Side-chain substitutions in a nanobody against GvpO

The target is the gas vesicle protein GvpO from Bacillaceae: MKTEEIISTTKDYFREYLAPVHRITAITSRGKNWEVGVEVIEEKEYMKRYGRDQLIGTYLVRLDEDLEVTSFERTSLRKRTSTSIHGEEEAE

The starting nanobody, numbered sequentially rather than by an antibody scheme, is: EVQLVESGGGLVQAGGSLGLSCSASGLLSSVLPMGWYRQAPGKQREFVARIILSGTTDYADTVKGRFTISRDNAKNTVYLQMNSLKPEDTAVYYCSSPLNPKTQYWGQGTLVTVSS

Computed backbone of the complex, before any changes:
Amino acid sequence: MKTEEIISTTKDYFREYLAPVHRITAITSRGKNWEVGVEVIEEKEYMKRYGRDQLIGTYLVRLDEDLEVTSFERTSLRKRTSTSIHGEEEAE
Amino acid sequence: EVQLVESGGGLVQAGGSLGLSCSASGLLSSVLPMGWYRQAPGKQREFVARIILSGTTDYADTVKGRFTISRDNAKNTVYLQMNSLKPEDTAVYYCSSPLNPKTQYWGQGTLVTVSS
């Protein structure tokens, strides 16, 4: 119940303000507040035609007791492995 | 905190074109929404255009088809290309970036004057 509301609120915020959520990675209680781990697929603008250069942005999002987003930070930005359009990069 | 600096305003004849830019700096400036509002003398500030991280854009009906917003993430800069300008487009144009409904960052504004 509460977890579903936290997920829904976080997804709505990201859809409106940033980009669609790729994955919710964690939900942590902090007293009356919440911290939510979020991954987003981010694309470099110049790569829109072919061979997309996809990045994974990782965010820590803070919600208050009313489940409103009060802050967030991007904790990392990394290349997306094994997600090449052709899929020929690494055989791992 | 986000800091926003507009440029490109000036005087242009009706039917002409003008490009505005907004340089952003500070924490989160590369991921938060960026947009433009405008305020003509004696009128309320009104929405013009917005672009978000995903690339989704939104425009006021009064500028659709004439104005184009774009973003260069490498330069952390947002552009507003204004074509087919009308005297009614005369206003101070403000760059804006919201964190949430309560917190919104603003630039100082740049004046655009469209003469007939």
């Amino acid at each position: 119940m509460k977890t579903e509301e936290i997920i829904s609120t976080t997804k709505d915020y990201f859809r409106e303000y940033l980009a669609p959520v790729h994955r919710i990675t964690a939900i942590t209680s902090r007293g009356k507040n919440w911290e939510v781990g979020v991954e987003v697929i981010e694309e470099k603008e110049y790569m829109k035609r072919y061979g997309r250069d996809q990045l994974i942005g990782t965010y820590l999002v803070r919600l208050d007791e009313d489940l409103e987003v009060t802050s967030f930070e991007r904790t990392s930005l990394r290349k997306r492995t094994s997600t090449s359009i052709h899929g020929e990069e690494e055989a791992e | 905190e986000v800091q926003l600096v507009e440029s490109g305003g000036g005087l242009v004849q009706a039917g002409g074109s003008l490009g505005l830019s907004c340089s952003a700096s500070g924490l989160l400036s590369s991921v938060l929404p960026m947009g433009w509002y405008r305020q003509a003398p004696g009128k309320q500030r009104e929405f013009v255009a917005r672009i978000i991280l995903s690339g989704t854009t939104d425009y006021a009906d009064t500028v659709k088809g004439r104005f184009t917003i774009s973003r260069d993430n490498a330069k952390n800069t947002v552009y507003l290309q204004m074509n087919s300008l009308k005297p009614e487009d005369t206003a101070v144009y403000y760059c804006s970036s919201p964190l949430n409904p309560k917190t919104q960052y603003w630039g100082q504004g740049t004046l655009v004057t469209v003469s007939s």

All structures and binding outcomes here are computational predictions, and none comes from an assay.

1. Ser54Met, in CDR2, is computed to be negative for binding against the baseline, the best design so far. Ser54 makes a backbone-to-backbone hydrogen bond with target Leu18 and rests against target Ala19. With methionine, the model cannot place the binder reliably, which suggests that the longer side chain disturbs this close approach.

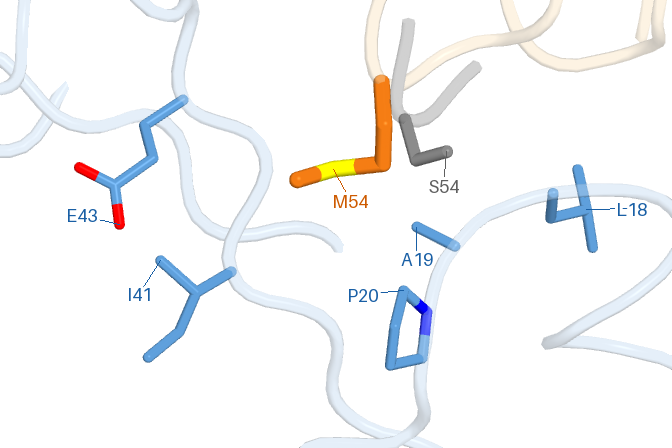
Ser54Met near target Leu18, Ala19 and Pro20, with the old side chain gray, the new one orange and target residues blue. Dashes in these pictures mark polar contacts in a single prediction; the text counts only contacts that most of the models share.

2. With Ser30Gly, in CDR1, binding is expected to stay level with the baseline. Ser30 only grazes target Arg74, and glycine has no lasting contact, although binder Lys102 now leans on target Glu68. The serine side chain seems to contribute little, and the baseline stays.

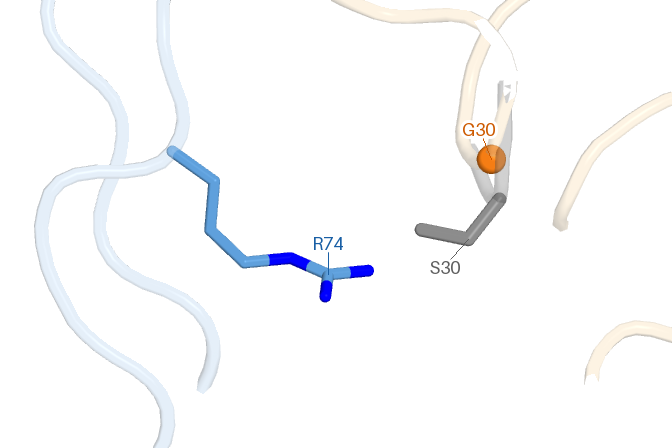
Ser30Gly beside target Arg74.

3. Predicted binding after Asn100Phe, in CDR3, is worse than that of the baseline. Asn100 lightly brushes target Tyr17, Val69 and Thr70, whereas the variant has no dependable binding mode. A small polar residue may suit this spot better than a hydrophobic ring, even when its contacts look minor.

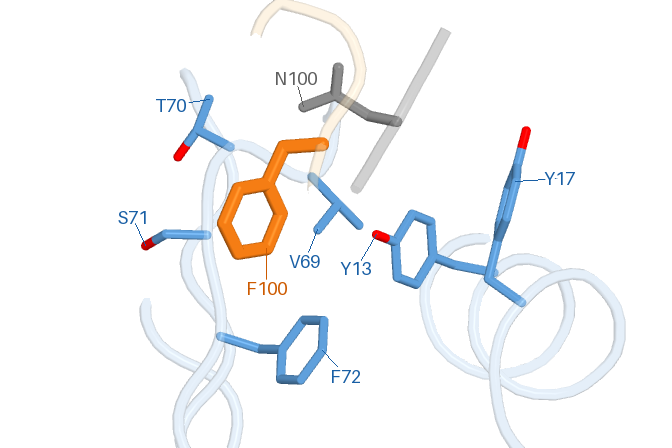
Asn100Phe near target Tyr17, Val69 and Thr70.

4. For Ser54Tyr, predicted affinity is sharply down. Serine's modelled contacts with target Leu18 and Ala19 give way to an uncertain complex. Tyrosine also carries a hydroxyl, but at the end of a large ring that is probably hard to accommodate where the two backbones meet.

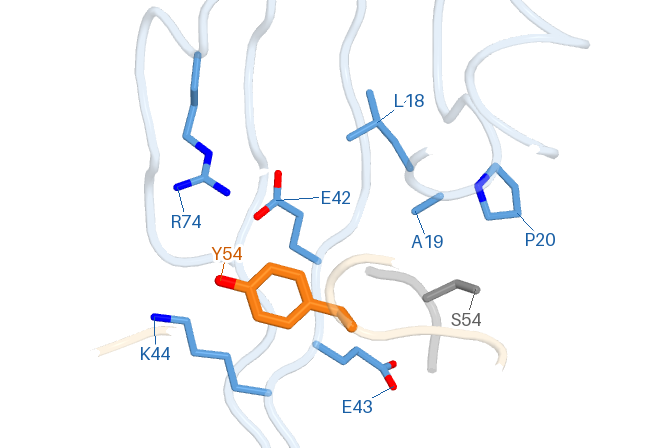
Ser54Tyr near target Leu18, Ala19 and Pro20.

5. Ser54Pro is computed to be strongly negative for binding, and no trustworthy placement emerges. Proline lacks a backbone NH and restricts the angles the chain can adopt. Either property could upset the hydrogen bonding that serine's backbone makes with target Leu18.

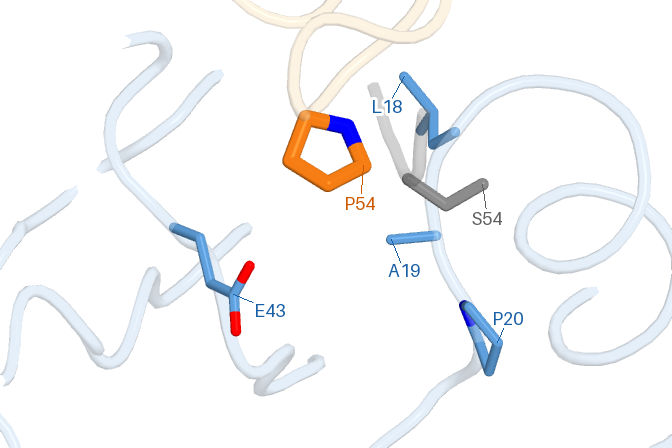
Ser54Pro near target Leu18 and Ala19.

6. With Leu53Ile, in CDR2, binding is expected to decrease from the baseline. Leu53 lies against target Leu18 and Glu42 and shares a backbone hydrogen bond with that leucine, while the variant's position on the target is uncertain. Isoleucine has the same size but branches next to the backbone, so shape appears to matter here.

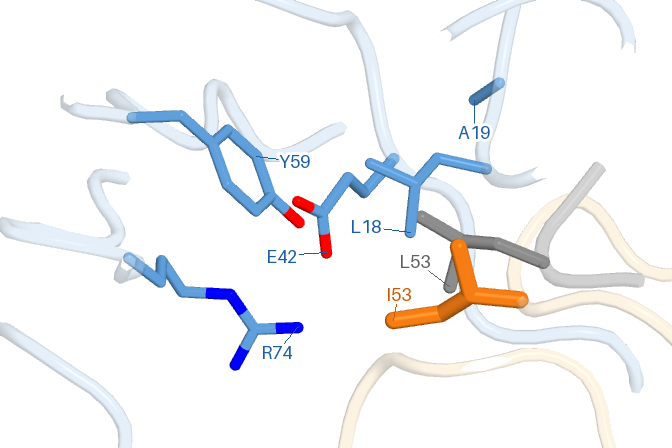
Leu53Ile near target Leu18 and Glu42.

7. Predicted binding after Pro101Arg, in CDR3, is on par with that of the baseline. Proline only skims target Tyr17, whereas arginine forms a salt bridge with target Glu16. Charged groups must shed water to pair, a cost that may cancel the benefit here. Proline is retained.

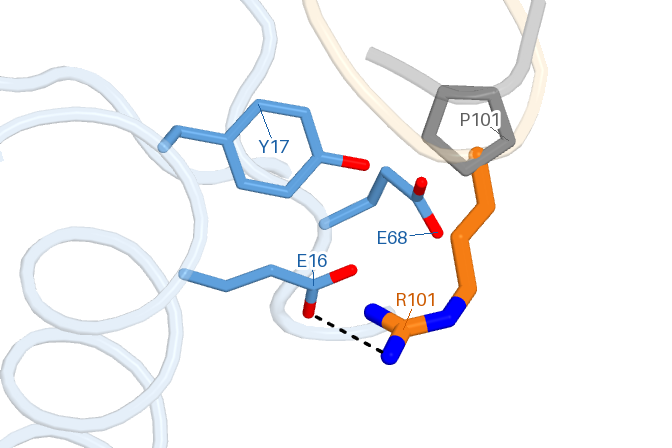
Pro101Arg near target Glu16 and Tyr17.

8. For Ser54Gly, predicted affinity falls steeply. The model no longer settles on an arrangement, so the contacts with target Leu18 and Ala19 cannot be confirmed. Excess bulk cannot explain a loss with glycine. Taken together, the substitutions at 54 suggest that serine both fits the space and helps hold the loop in shape.

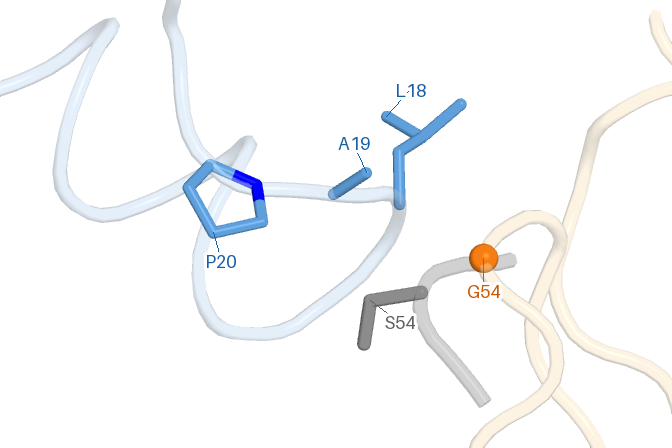
Ser54Gly near target Leu18, Ala19 and Pro20.

9. Leu99Met, in CDR3, is computed to be neutral for binding. Like leucine, methionine makes a backbone hydrogen bond to target Tyr13 and sits against target Phe72, so this flexible hydrophobic chain seems able to do the same job. Binder Arg50 gains a salt bridge with target Glu16, without a net benefit. Leucine stays.

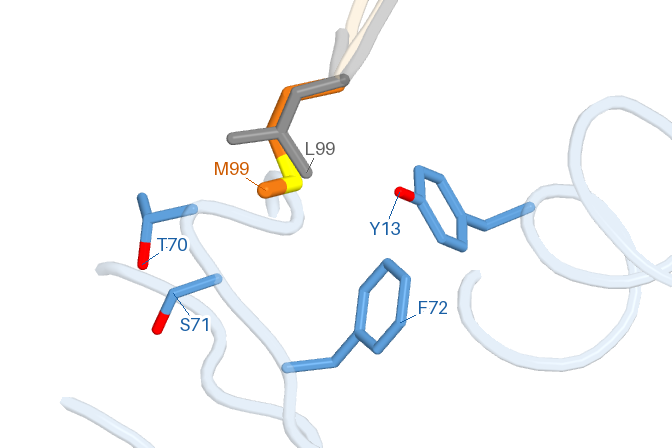
Leu99Met near target Tyr13 and Phe72.

10. With Lys102His, in CDR3, binding is expected to increase over the baseline. Lysine has only a glancing contact with Glu68, in a target loop. Histidine both hydrogen-bonds to that glutamate and presses against it, and binder Asn100 starts to do the same. The shorter, stiffer ring may present its donor more precisely than a mobile lysine can. This variant becomes the baseline.

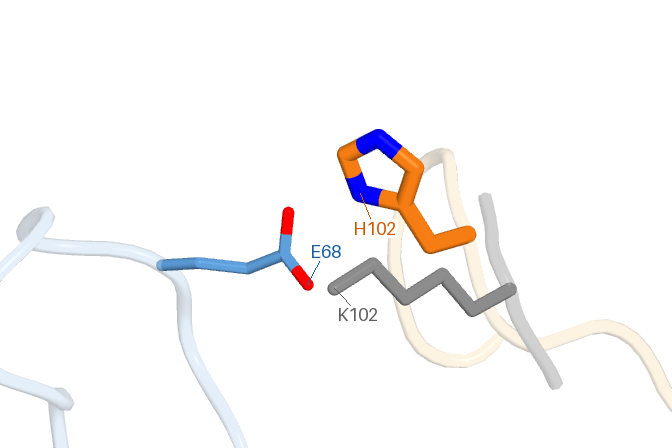
Lys102His beside target Glu68.

11. Predicted binding after Leu53Phe is far worse than that of the new baseline. Leu53 has side-chain and backbone contacts with target Leu18, but the phenylalanine variant cannot be placed with confidence. Since isoleucine also loses, the site probably needs leucine's particular shape, and hydrophobicity alone is insufficient.

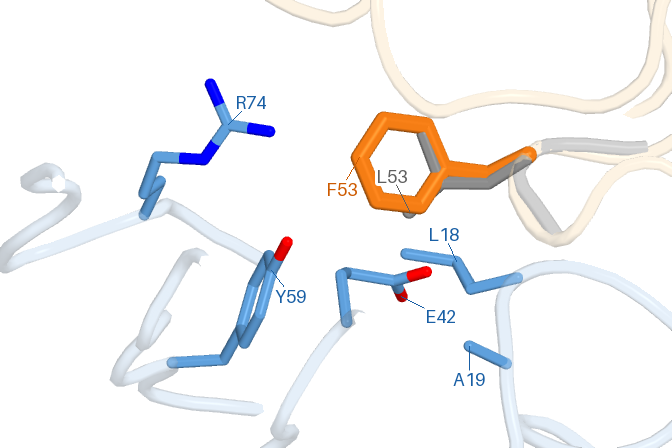
Leu53Phe near target Leu18, Ala19 and Glu42.

12. For Pro101Ile, predicted affinity is down. Proline brushes target Tyr17 and Glu68, and isoleucine brushes only the tyrosine. So small a change in contacts does not explain the loss. Arginine is tolerated here in the earlier background, so proline's rigidity is unlikely to be the whole answer.

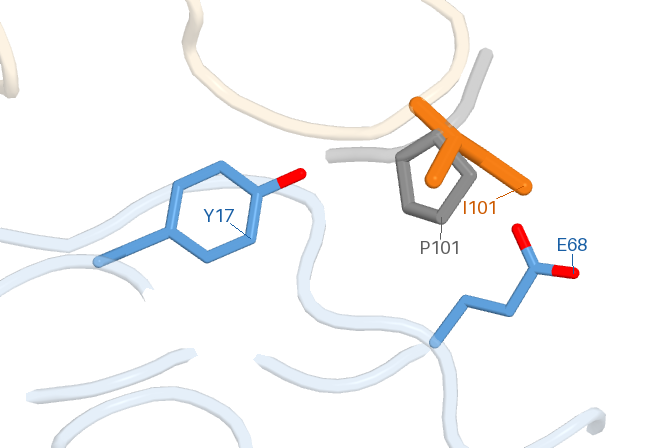
Pro101Ile near target Tyr17 and Glu68.

13. Leu99Phe is computed to leave binding flat against the baseline. The backbone bond to target Tyr13 persists, and the ring extends the packing from target Phe72 to Val69, Thr70 and Ser71. Binder Val31 also gains contact with target Leu18. However, binder Asn100 loses its hydrogen bond and packing with target Glu68, and binder His102 no longer rests against it. Gains and losses plausibly cancel, and leucine is kept.

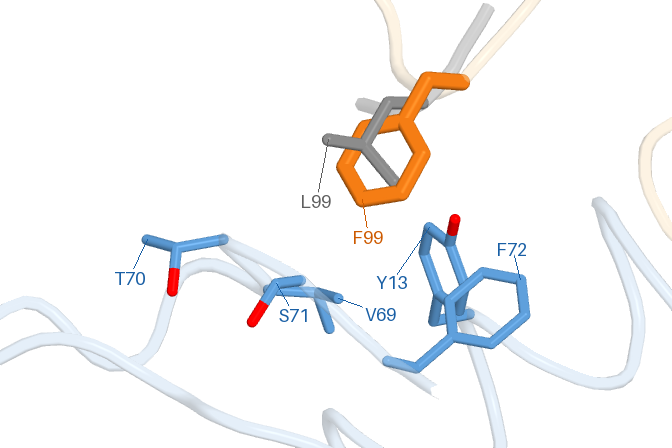
Leu99Phe near target Tyr13, Val69, Thr70, Ser71 and Phe72.

14. With Val31Leu, in CDR1, binding is expected to rise above the baseline. Valine contacts target Phe72, and leucine keeps that contact while reaching Arg74 along the same target strand. The extra carbon probably covers more surface, since arginine offers a hydrocarbon stem as well as a charge. Leu31 joins His102 in the baseline.

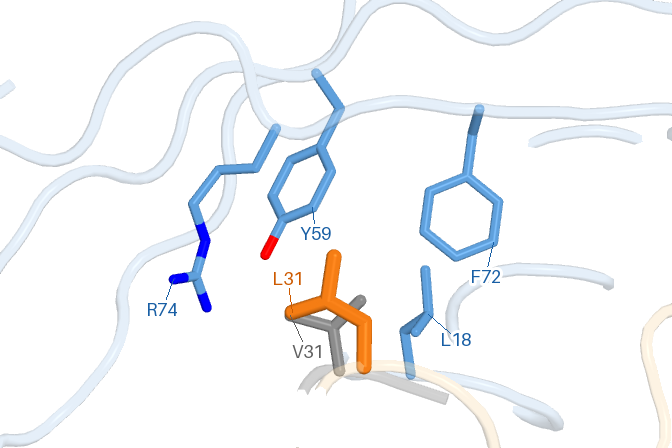
Val31Leu near target Phe72 and Arg74.

15. Predicted binding after Pro33Leu, in CDR1, is much worse than that of the baseline. Pro33 sits against Tyr17 on a target helix, and with leucine the model finds no convincing complex. Proline's compact ring often pairs well with aromatic side chains, and leucine may spoil that fit or alter the loop.

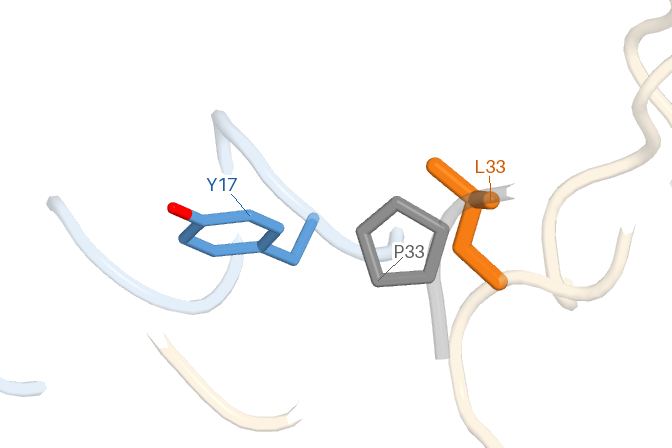
Pro33Leu beside target Tyr17.

16. For Leu99Val, predicted affinity drops heavily. Leucine engages target Tyr13 and Phe72, while the valine variant has no reliable placement. Methionine and phenylalanine are both tolerated, so valine may be too short to reach target Phe72, or its branching near the backbone may strain the loop.

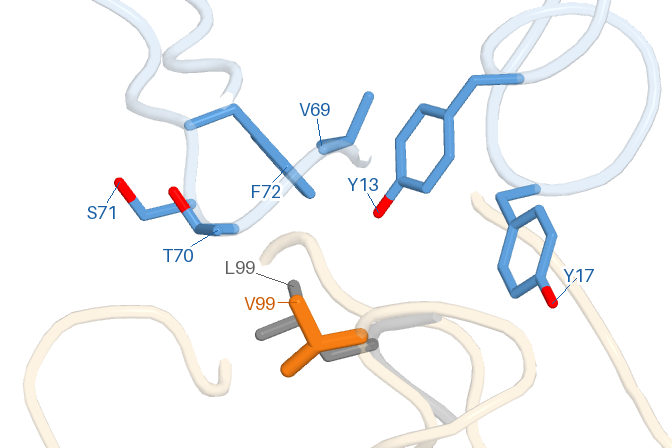
Leu99Val near target Tyr13 and Phe72.

17. Pro98Ala, in CDR3, is computed to be positive for binding. Proline rests on target Tyr17, which alanine only grazes, but binder Arg50 gains a hydrogen bond to the backbone of target Glu16. Removing the ring may let the binder settle differently, so that reduced contact at one position accompanies a better overall fit. Ala98 is carried into the baseline.

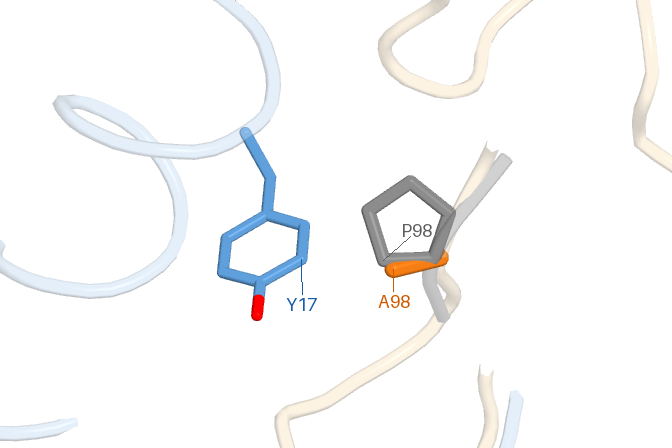
Pro98Ala beside target Tyr17.

18. With Asn100Leu, binding is expected to fall far below the baseline. Asn100 now lies against target Glu68 and hydrogen-bonds to the backbone of target Val69, whereas the variant yields no credible arrangement. Leucine is similar in size, but its side chain cannot hydrogen-bond. Together with the phenylalanine result, this points to a need for polarity.

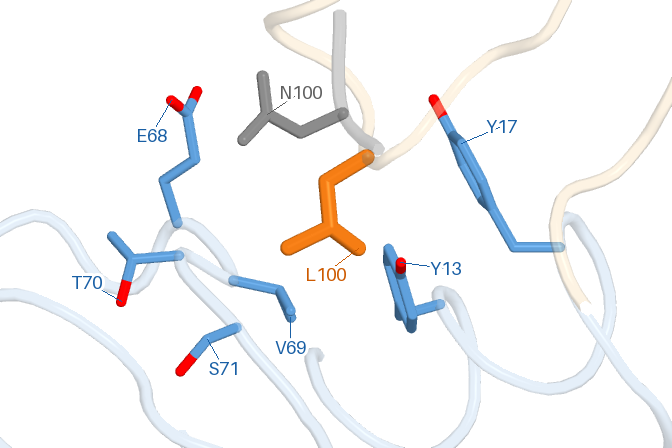
Asn100Leu, laid onto the earlier design's pose, near target Glu68, Val69 and Thr70.

The best design combines Val31Leu, Pro98Ala and Lys102His. It is predicted to bind far better than the starting nanobody, although confidence in its modelled interface is only moderate.

Its sequence is: EVQLVESGGGLVQAGGSLGLSCSASGLLSSLLPMGWYRQAPGKQREFVARIILSGTTDYADTVKGRFTISRDNAKNTVYLQMNSLKPEDTAVYYCSSALNPHTQYWGQGTLVTVSS

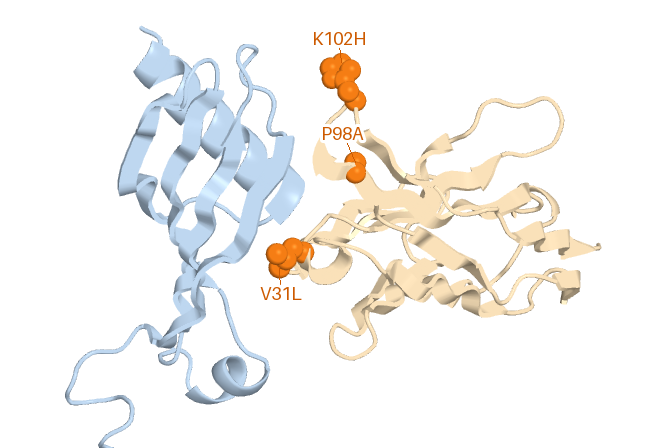
The final complex, with the target pale blue, the binder pale orange and the side chains that differ from the start as orange spheres.

Against GvpO, the predictions favor hydrophobic cover for target Phe72, supplied by binder leucines 28, 31, 32 and 99. Position 31 benefits from enough length to reach target Arg74. Position 99, whose backbone bonds to target Tyr13, accepts methionine or phenylalanine but not the shorter valine.

Along the target helix, the predictions favor a precise fit. Binder Pro33 and Ile52 rest on target Tyr17, alanine is preferred to proline at binder position 98, and binder Arg50 bonds to the backbone of target Glu16. Binder Leu53 and Ser54 meet target Leu18, with the serine supplying a backbone hydrogen bond. Every replacement tried at binder positions 33, 53 and 54 is predicted to weaken binding, so these are best left alone.

At the target loop containing Glu68 and Val69, the predictions favor compact hydrogen-bonding side chains, namely binder Asn100 and His102. They disfavor hydrophobic replacements at 100 and isoleucine at 101, and they show no gain from the salt bridges formed with target Glu16.